The starting design was a nanobody modelled against an ArsR/SmtB family transcription factor from Clostridioides difficile. Its CDR2 lay across a helical surface of the target, with CDR1 and CDR3 reaching the neighboring loop and strands. All structures and effects on binding described here are computed predictions and may be mistaken.

Target sequence: MEQVKYEEMSNIFKALSDSNRIKIVDLLYKNGETCACNLLDEFNISQPTLSHHLKVLSDTGILLQRKEANWIHYRINDEKIIEIKEFFNNISK

Starting nanobody: QVQLQESGGGLVQPGGSLRLSCAASGSISKDYLMGWYRQTPGNQRELVATIFSGGYKNYADSLKGRFTISRENAENTVYLQMNSLKPEDTAIYYCKYRDGDGDDPGETYWGQGTQVTVSS

Predicted complex (target, then binder):
Amino acid sequence: MEQVKYEEMSNIFKALSDSNRIKIVDLLYKNGETCACNLLDEFNISQPTLSHHLKVLSDTGILLQRKEANWIHYRINDEKIIEIKEFFNNISK
Amino acid sequence: QVQLQESGGGLVQPGGSLRLSCAASGSISKDYLMGWYRQTPGNQRELVATIFSGGYKNYADSLKGRFTISRENAENTVYLQMNSLKPEDTAIYYCKYRDGDGDDPGETYWGQGTQVTVSS
């Protein structure tokens, strides 16, 4: 159990160690659930690069996906964010 | 289908201000992107500012601090406040809408453009 938590948290930090991925998280937090069709224009990156970033964030549970009518929509997983906050709170105790 | 109505352009002296507005009507969804682009003759349209339906904003780096994008929550209308205008801001300003949901997700709509001229 403890080793699984450390590995999961390490993967989360790796996923957040890119400035574009941090910006994606910030945009989704401030805007809410967003269609992938609107994300590409805001980052000046290629579609494959954006898809890679979204996959990395989704694989760790930071983002949740909803496929609707051939479009993927992304949103922040609030439960995962709470988990990250609690990890840091336990360190400071 | 979405229709865009732009207004607020005109002639202004250097250092002056203008406020552009763009009202979107038709099949407006809850998840959209709106914004302003500008174009001078012989050049591609360039980003000025965008705002997402949830309030996230983005600006061209060179325009930060002089231009502010905002939105009326109840009316699907976005505004561009342009301050400290310079002759190089002279351009046709186009409103952009892109739906993230609804009938035409991913489709981009453009307004007809409004001329802004900064000259003494």

Numbering runs sequentially along each chain, without an antibody scheme, and every change is in the binder. In CDR2, F52 rested against target L27, N31, T34, N38 and E42, and Y56 against target L27 and K30. T50 and N58 hydrogen-bonded to target E42, and the G54 backbone to target N31. In CDR1, D31 bonded to the backbone of target C35, and L33 lay on target N38. In CDR3, K96 and R98 formed salt bridges with target D41, the G100 backbone bonded to target H73, and P105 leaned on target W71. Each step was compared with the template, the best design up to that point.

The first step, D31H, L33V and T108P, was computed to be unfavorable. It replaced the CDR1 residues contacting target C35 and N38, along with a CDR3 residue that had no stable contact. The variant could not be placed reliably, leaving the cause open.

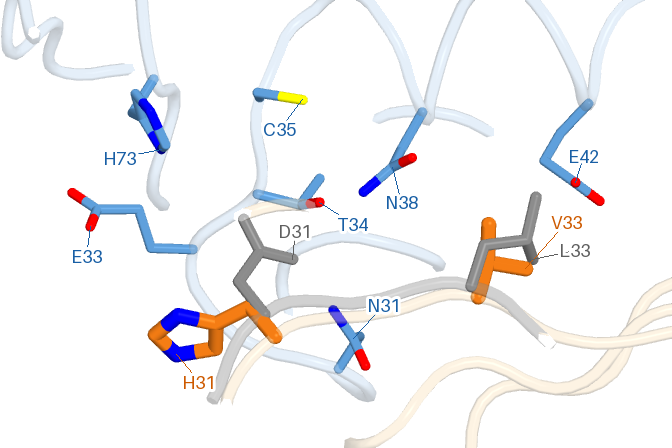
D31H and L33V near target C35 and N38, with old side chains in gray, new ones in orange and target residues in blue. These views use one predicted model apiece and draw its polar contacts as dashes; the discussion ignores those that don't recur across predictions.

S53Y, in CDR2, was expected to reduce affinity. Serine and tyrosine both only grazed target N31, so the ring added bulk without finding a partner.

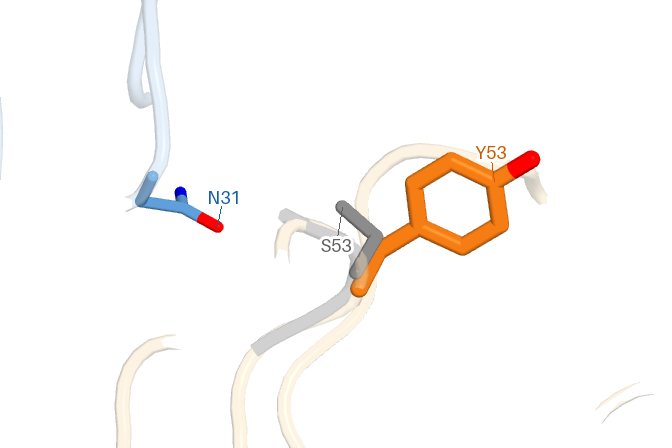
S53Y beside target N31.

Together, T50S, G54P, Y56I and G100V were far inferior by the score, and no dependable pose emerged. Proline lacks a backbone NH and restricts the chain, which may have disturbed the bond from binder position 54 to target N31. The loss of the ring over target L27 and K30 could also have mattered.

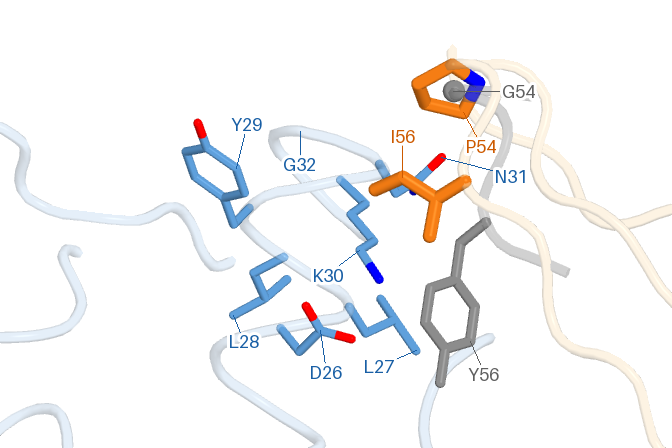
Y56I and G54P with target L27, K30 and N31.

K57I in CDR2, with D103P and T108P in CDR3, was expected to enhance affinity and gave a new template. None of these positions held a stable contact before or after. Elsewhere, binder framework residue Y37 gained a hydrogen bond to target D41, while G100 lost its bond to target H73. The prolines may have stiffened CDR3, but no single change can be credited.

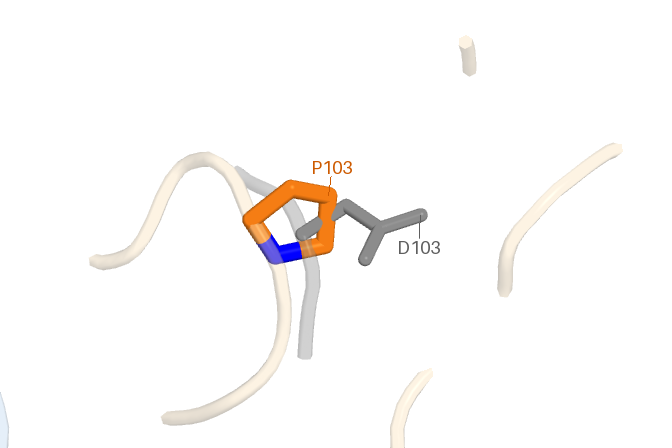
D103P, with no target residue close enough to be drawn.

P105G was computed to be strongly unfavorable. Glycine kept the backbone hydrogen bond that proline made to target W71, but no longer lay against that residue. Binder D31 and Y37 lost their bonds to target C35 and D41, although CDR2 picked up contacts with target K23 and D26. A more flexible CDR3 is one plausible cause.

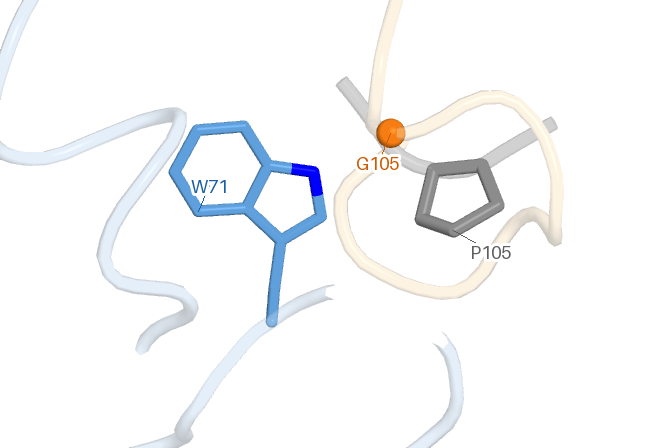
P105G beside target W71.

Affinity was expected to fall sharply with L33I. Isoleucine still rested on target N38 and also reached E42; binder D31 gained a bond to target N38, and binder Y37 lost its bond to target D41. These contacts do not readily explain so large an effect.

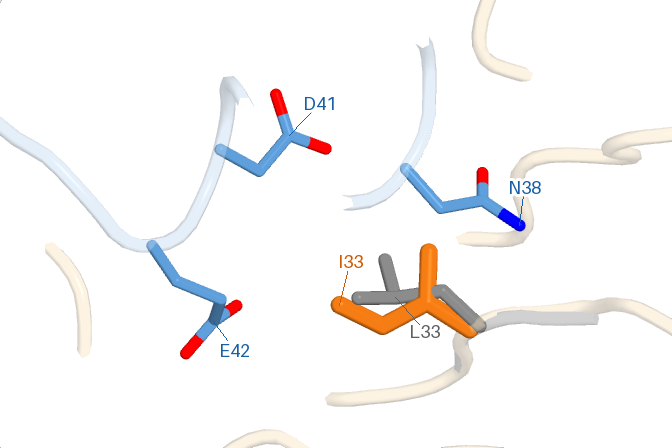
L33I with target N38, D41 and E42.

The CDR2 set F52A, G54Q and G55K was far inferior by the score and yielded no credible complex. Alanine could hardly cover the surface between target L27 and E42 as phenylalanine had, and replacing both glycines near target N31 may have strained the turn.

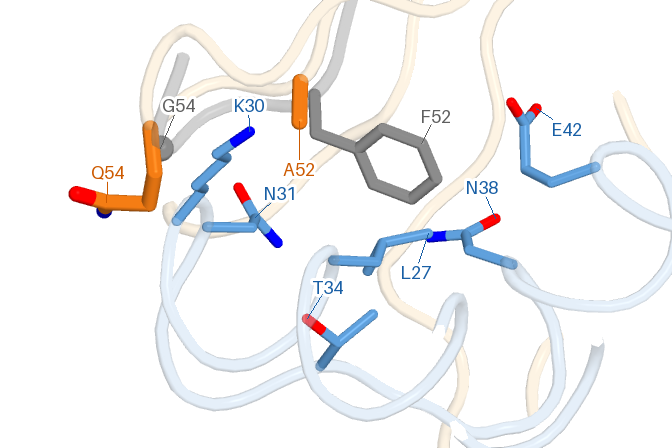
F52A and G54Q with target L27, N31, T34 and E42.

For G54R, K96N, D101N and G106R, the computed effect was strongly unfavorable, and the placement was uncertain. K96N removed a positive charge paired with target D41, while long arginines replaced glycines near target N31 and W71. Either lost attraction or crowding could have contributed.

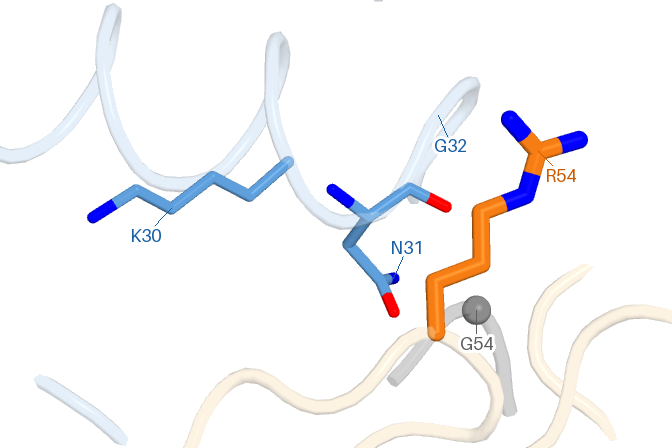
G54R near target K30, N31 and G32.

P105A was superior by the score and was carried forward. Alanine preserved the backbone bond to target W71 without proline's packing, so that packing appeared dispensable. Because glycine had fared so differently, the position may need a small side chain that limits backbone freedom.

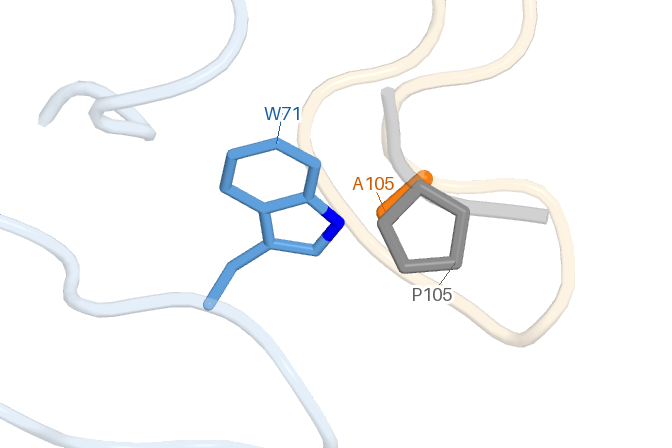
P105A beside target W71.

Combining D31Y, F52Q and G54W was expected to reduce affinity greatly, and the binder found no settled position. The central CDR2 ring gave way to a flexible polar chain, presumably a poorer partner for target L27, while bulky rings were introduced near target C35 and N31.

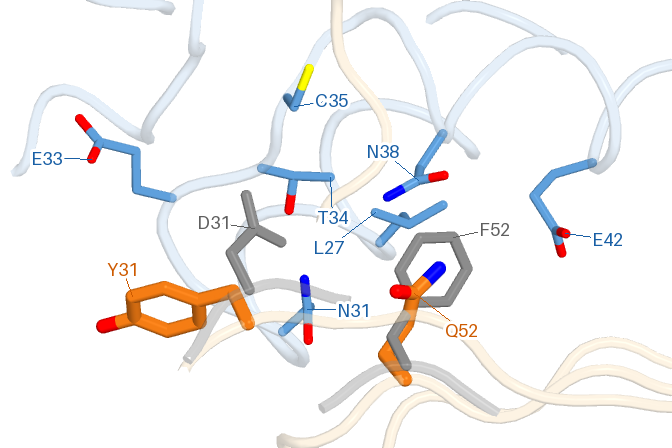
D31Y and F52Q with target L27, N31, C35 and N38.

On its own, Y32N in CDR1 was computed to be highly unfavorable. Tyrosine had only brushed target N38, and asparagine made no lasting contact. Binder Y37 lost its bond to target D41, and the R98 backbone lost one to target N38, suggesting an indirect effect on neighboring binder residues.

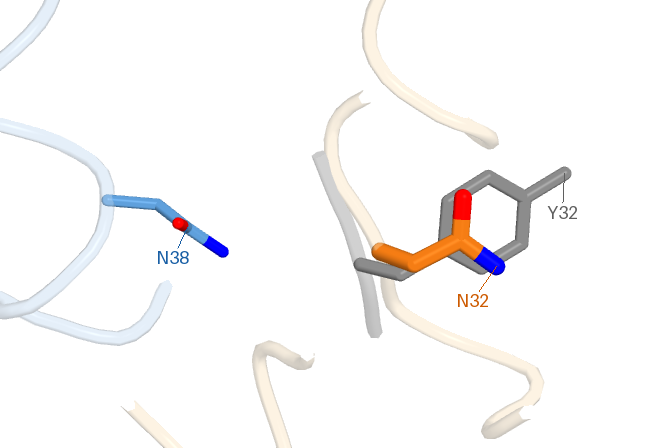
Y32N near target N38.

D31H, Y32N, L33V and D99H together were expected to enhance affinity, and this variant became the template. Binder H31 gave up the bond to target C35, N32 stayed clear of the target, and V33 maintained the packing on target N38. In CDR3, H99 made a backbone bond to target N38, and binder D101 no longer sat close to the like-charged target E68. Shedding two aspartates may have suited this acidic surface. The bonds lost with Y32N alone were lost here too, so their absence cannot by itself explain that earlier result. All three CDR1 changes had appeared in inferior variants, showing how much context mattered.

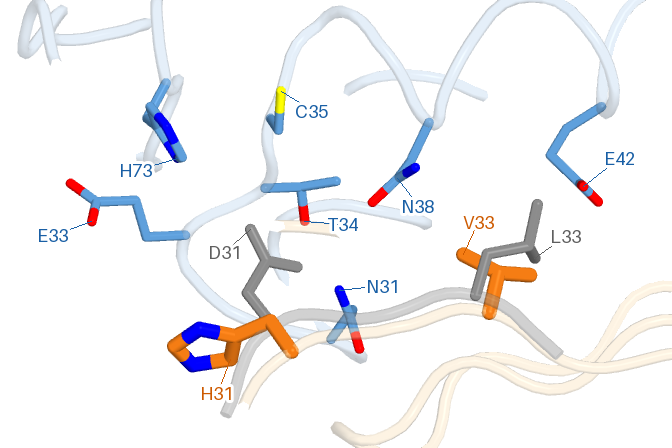
L33V and D31H with target C35, N38 and E42.

F52Y, G100I and A105G proved far inferior by the score. The tyrosine formed hydrogen bonds to target N38 and E42, but the binder shifted, and I100 only skimmed the surface. Binder Y37 and L47 gained contacts around target D41, E42 and N44, while V33, G54, H99 and position 105 lost theirs with target N38, N31 and W71. The new bonds apparently did not compensate for the old arrangement.

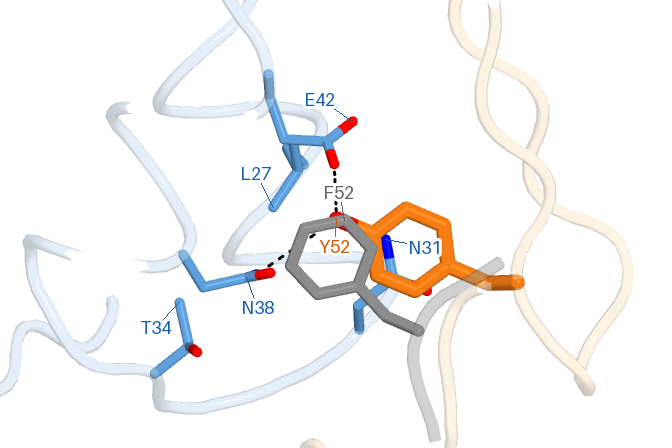
F52Y with target L27, N31, N38 and E42.

A large drop in affinity was expected from F52Q, G100Y and A105V, for which no reliable pose was obtained. Besides removing the ring from target L27, the set enlarged small CDR3 residues near target H73 and W71, where room may have been limited.

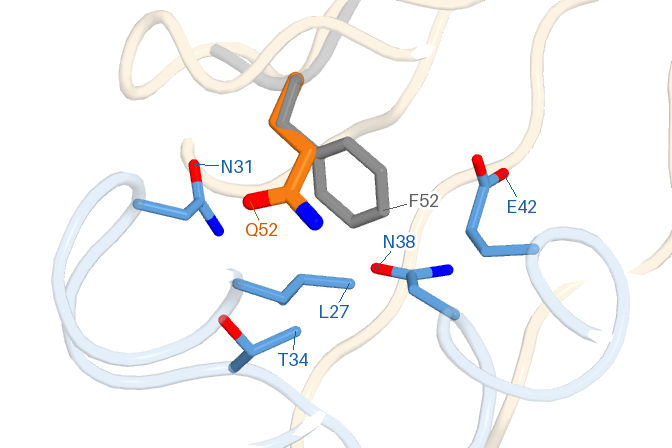
F52Q with target L27, N31, T34 and E42.

N58I, R98M, G100A and D101T were computed to be very unfavorable, with the binding arrangement unresolved. Isoleucine cannot reproduce the side-chain hydrogen bond to target E42, nor methionine the salt bridge to target D41. Both acids would thus lose a polar partner, a likely though untested cause.

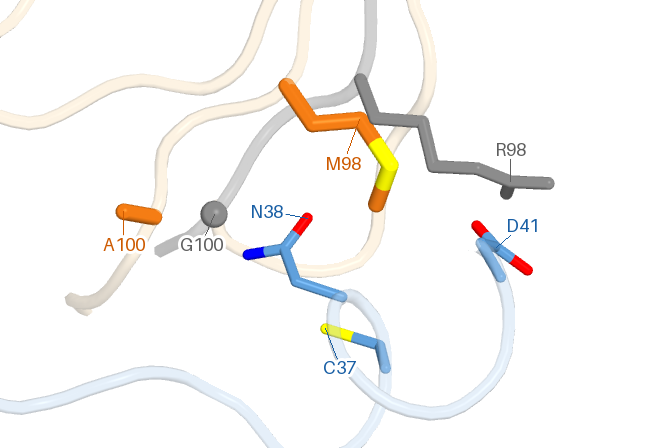
G100A and R98M near target C37, N38 and D41.

The variant with F52L, G100Y and A105E was much inferior by the score and had no trustworthy placement. Leucine kept the hydrophobic character facing target L27 but not the flat ring. Its effect could not be separated from the added bulk and charge in CDR3.

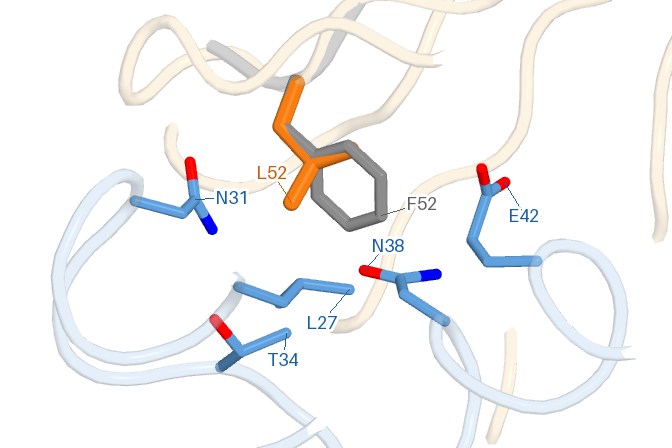
F52L with target L27, N31, T34 and E42.

H99D, D101S and A105E, all in CDR3, were expected to reduce affinity substantially, and the pose was undetermined. The changes put acids at the positions whose backbones had bonded to target N38 and W71. The net gain in negative charge may have been repelled by target D41 and E68.

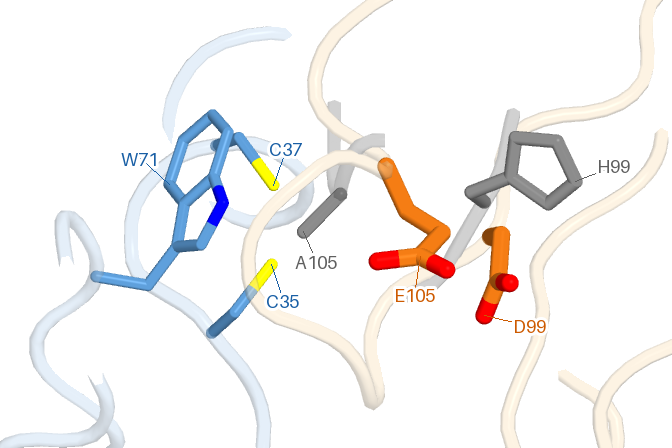
A105E and H99D near target C35, C37 and W71.

With F52N, Y56F and G106S, the computed outcome was markedly unfavorable, and no convincing complex formed. Y56F retained a ring for the patch at target D26, L27, K30 and N31, and G106S was a modest enlargement near target C37. The short, polar N52 was the most drastic change, though its effect was not isolated.

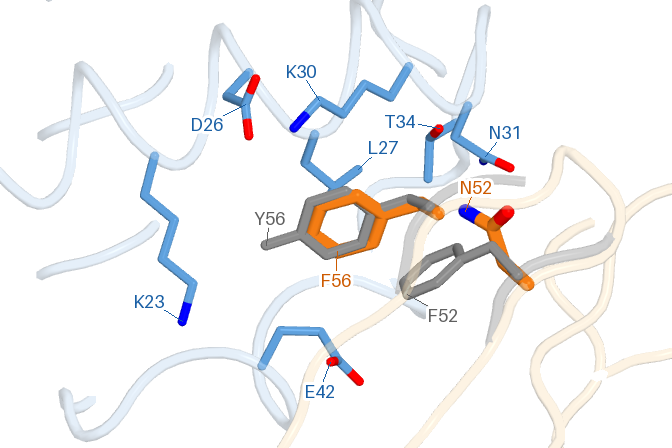
Y56F and F52N with target D26, L27, K30 and N31.

T50H, A105W and G106V were far inferior by the score, leaving the binder without a well-defined position. Histidine replaced the compact threonine that both bonded to and rested on target E42, and larger residues were placed beside target W71 and C37. Crowding at either site was plausible.

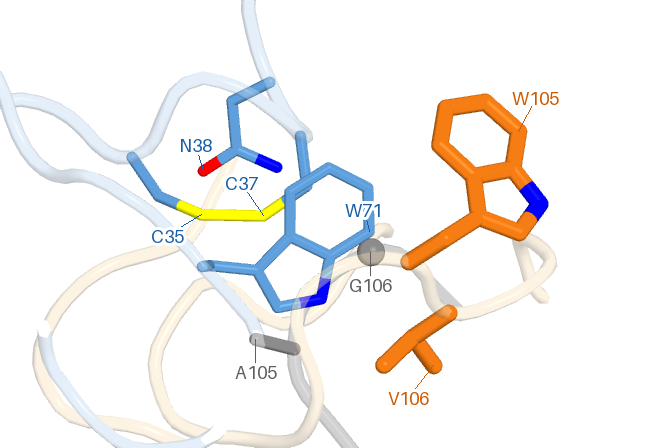
A105W and G106V near target C37, N38 and W71.

The best design carried D31H, Y32N, L33V, K57I, D99H, D103P, P105A and T108P. It was far superior to the start by the score, and its interface was predicted with confidence.

Final nanobody: QVQLQESGGGLVQPGGSLRLSCAASGSISKHNVMGWYRQTPGNQRELVATIFSGGYINYADSLKGRFTISRENAENTVYLQMNSLKPEDTAIYYCKYRHGDGPDAGEPYWGQGTQVTVSS

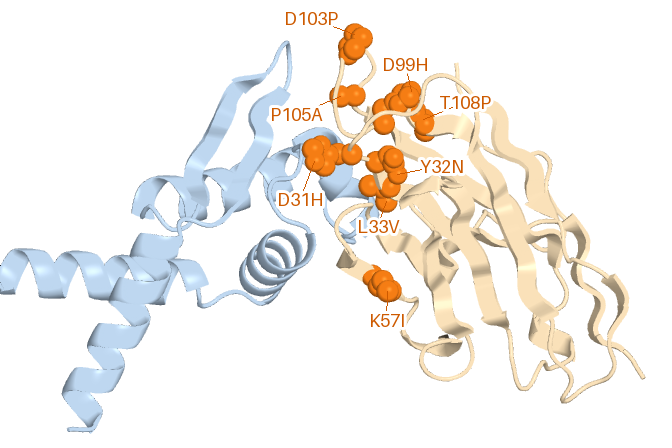
The final complex, with the target in pale blue, the binder in pale orange and side chains that differ from the start as orange spheres.

Overall, the predictions favored an aromatic CDR2 core, with F52 over target L27, N31, T34 and E42, Y56 over target D26 to N31, and G54 bonding to target N31 through its backbone. The target's acids were met by compact polar side chains, T50 and N58 for E42, and by positive ones, K96 and R98 for D41. Support for these positions came from persistent contacts and from combined changes, since none was altered alone. Target N38 was served by binder V33 and the H99 backbone, and target W71 by the backbone of position 105, where alanine was preferred to proline and glycine. The predictions argued against isoleucine at binder position 33, tyrosine at 53 and Y32N in isolation. More tentatively, they disfavored replacing F52, enlarging the interface glycines and adding negative charge to CDR3.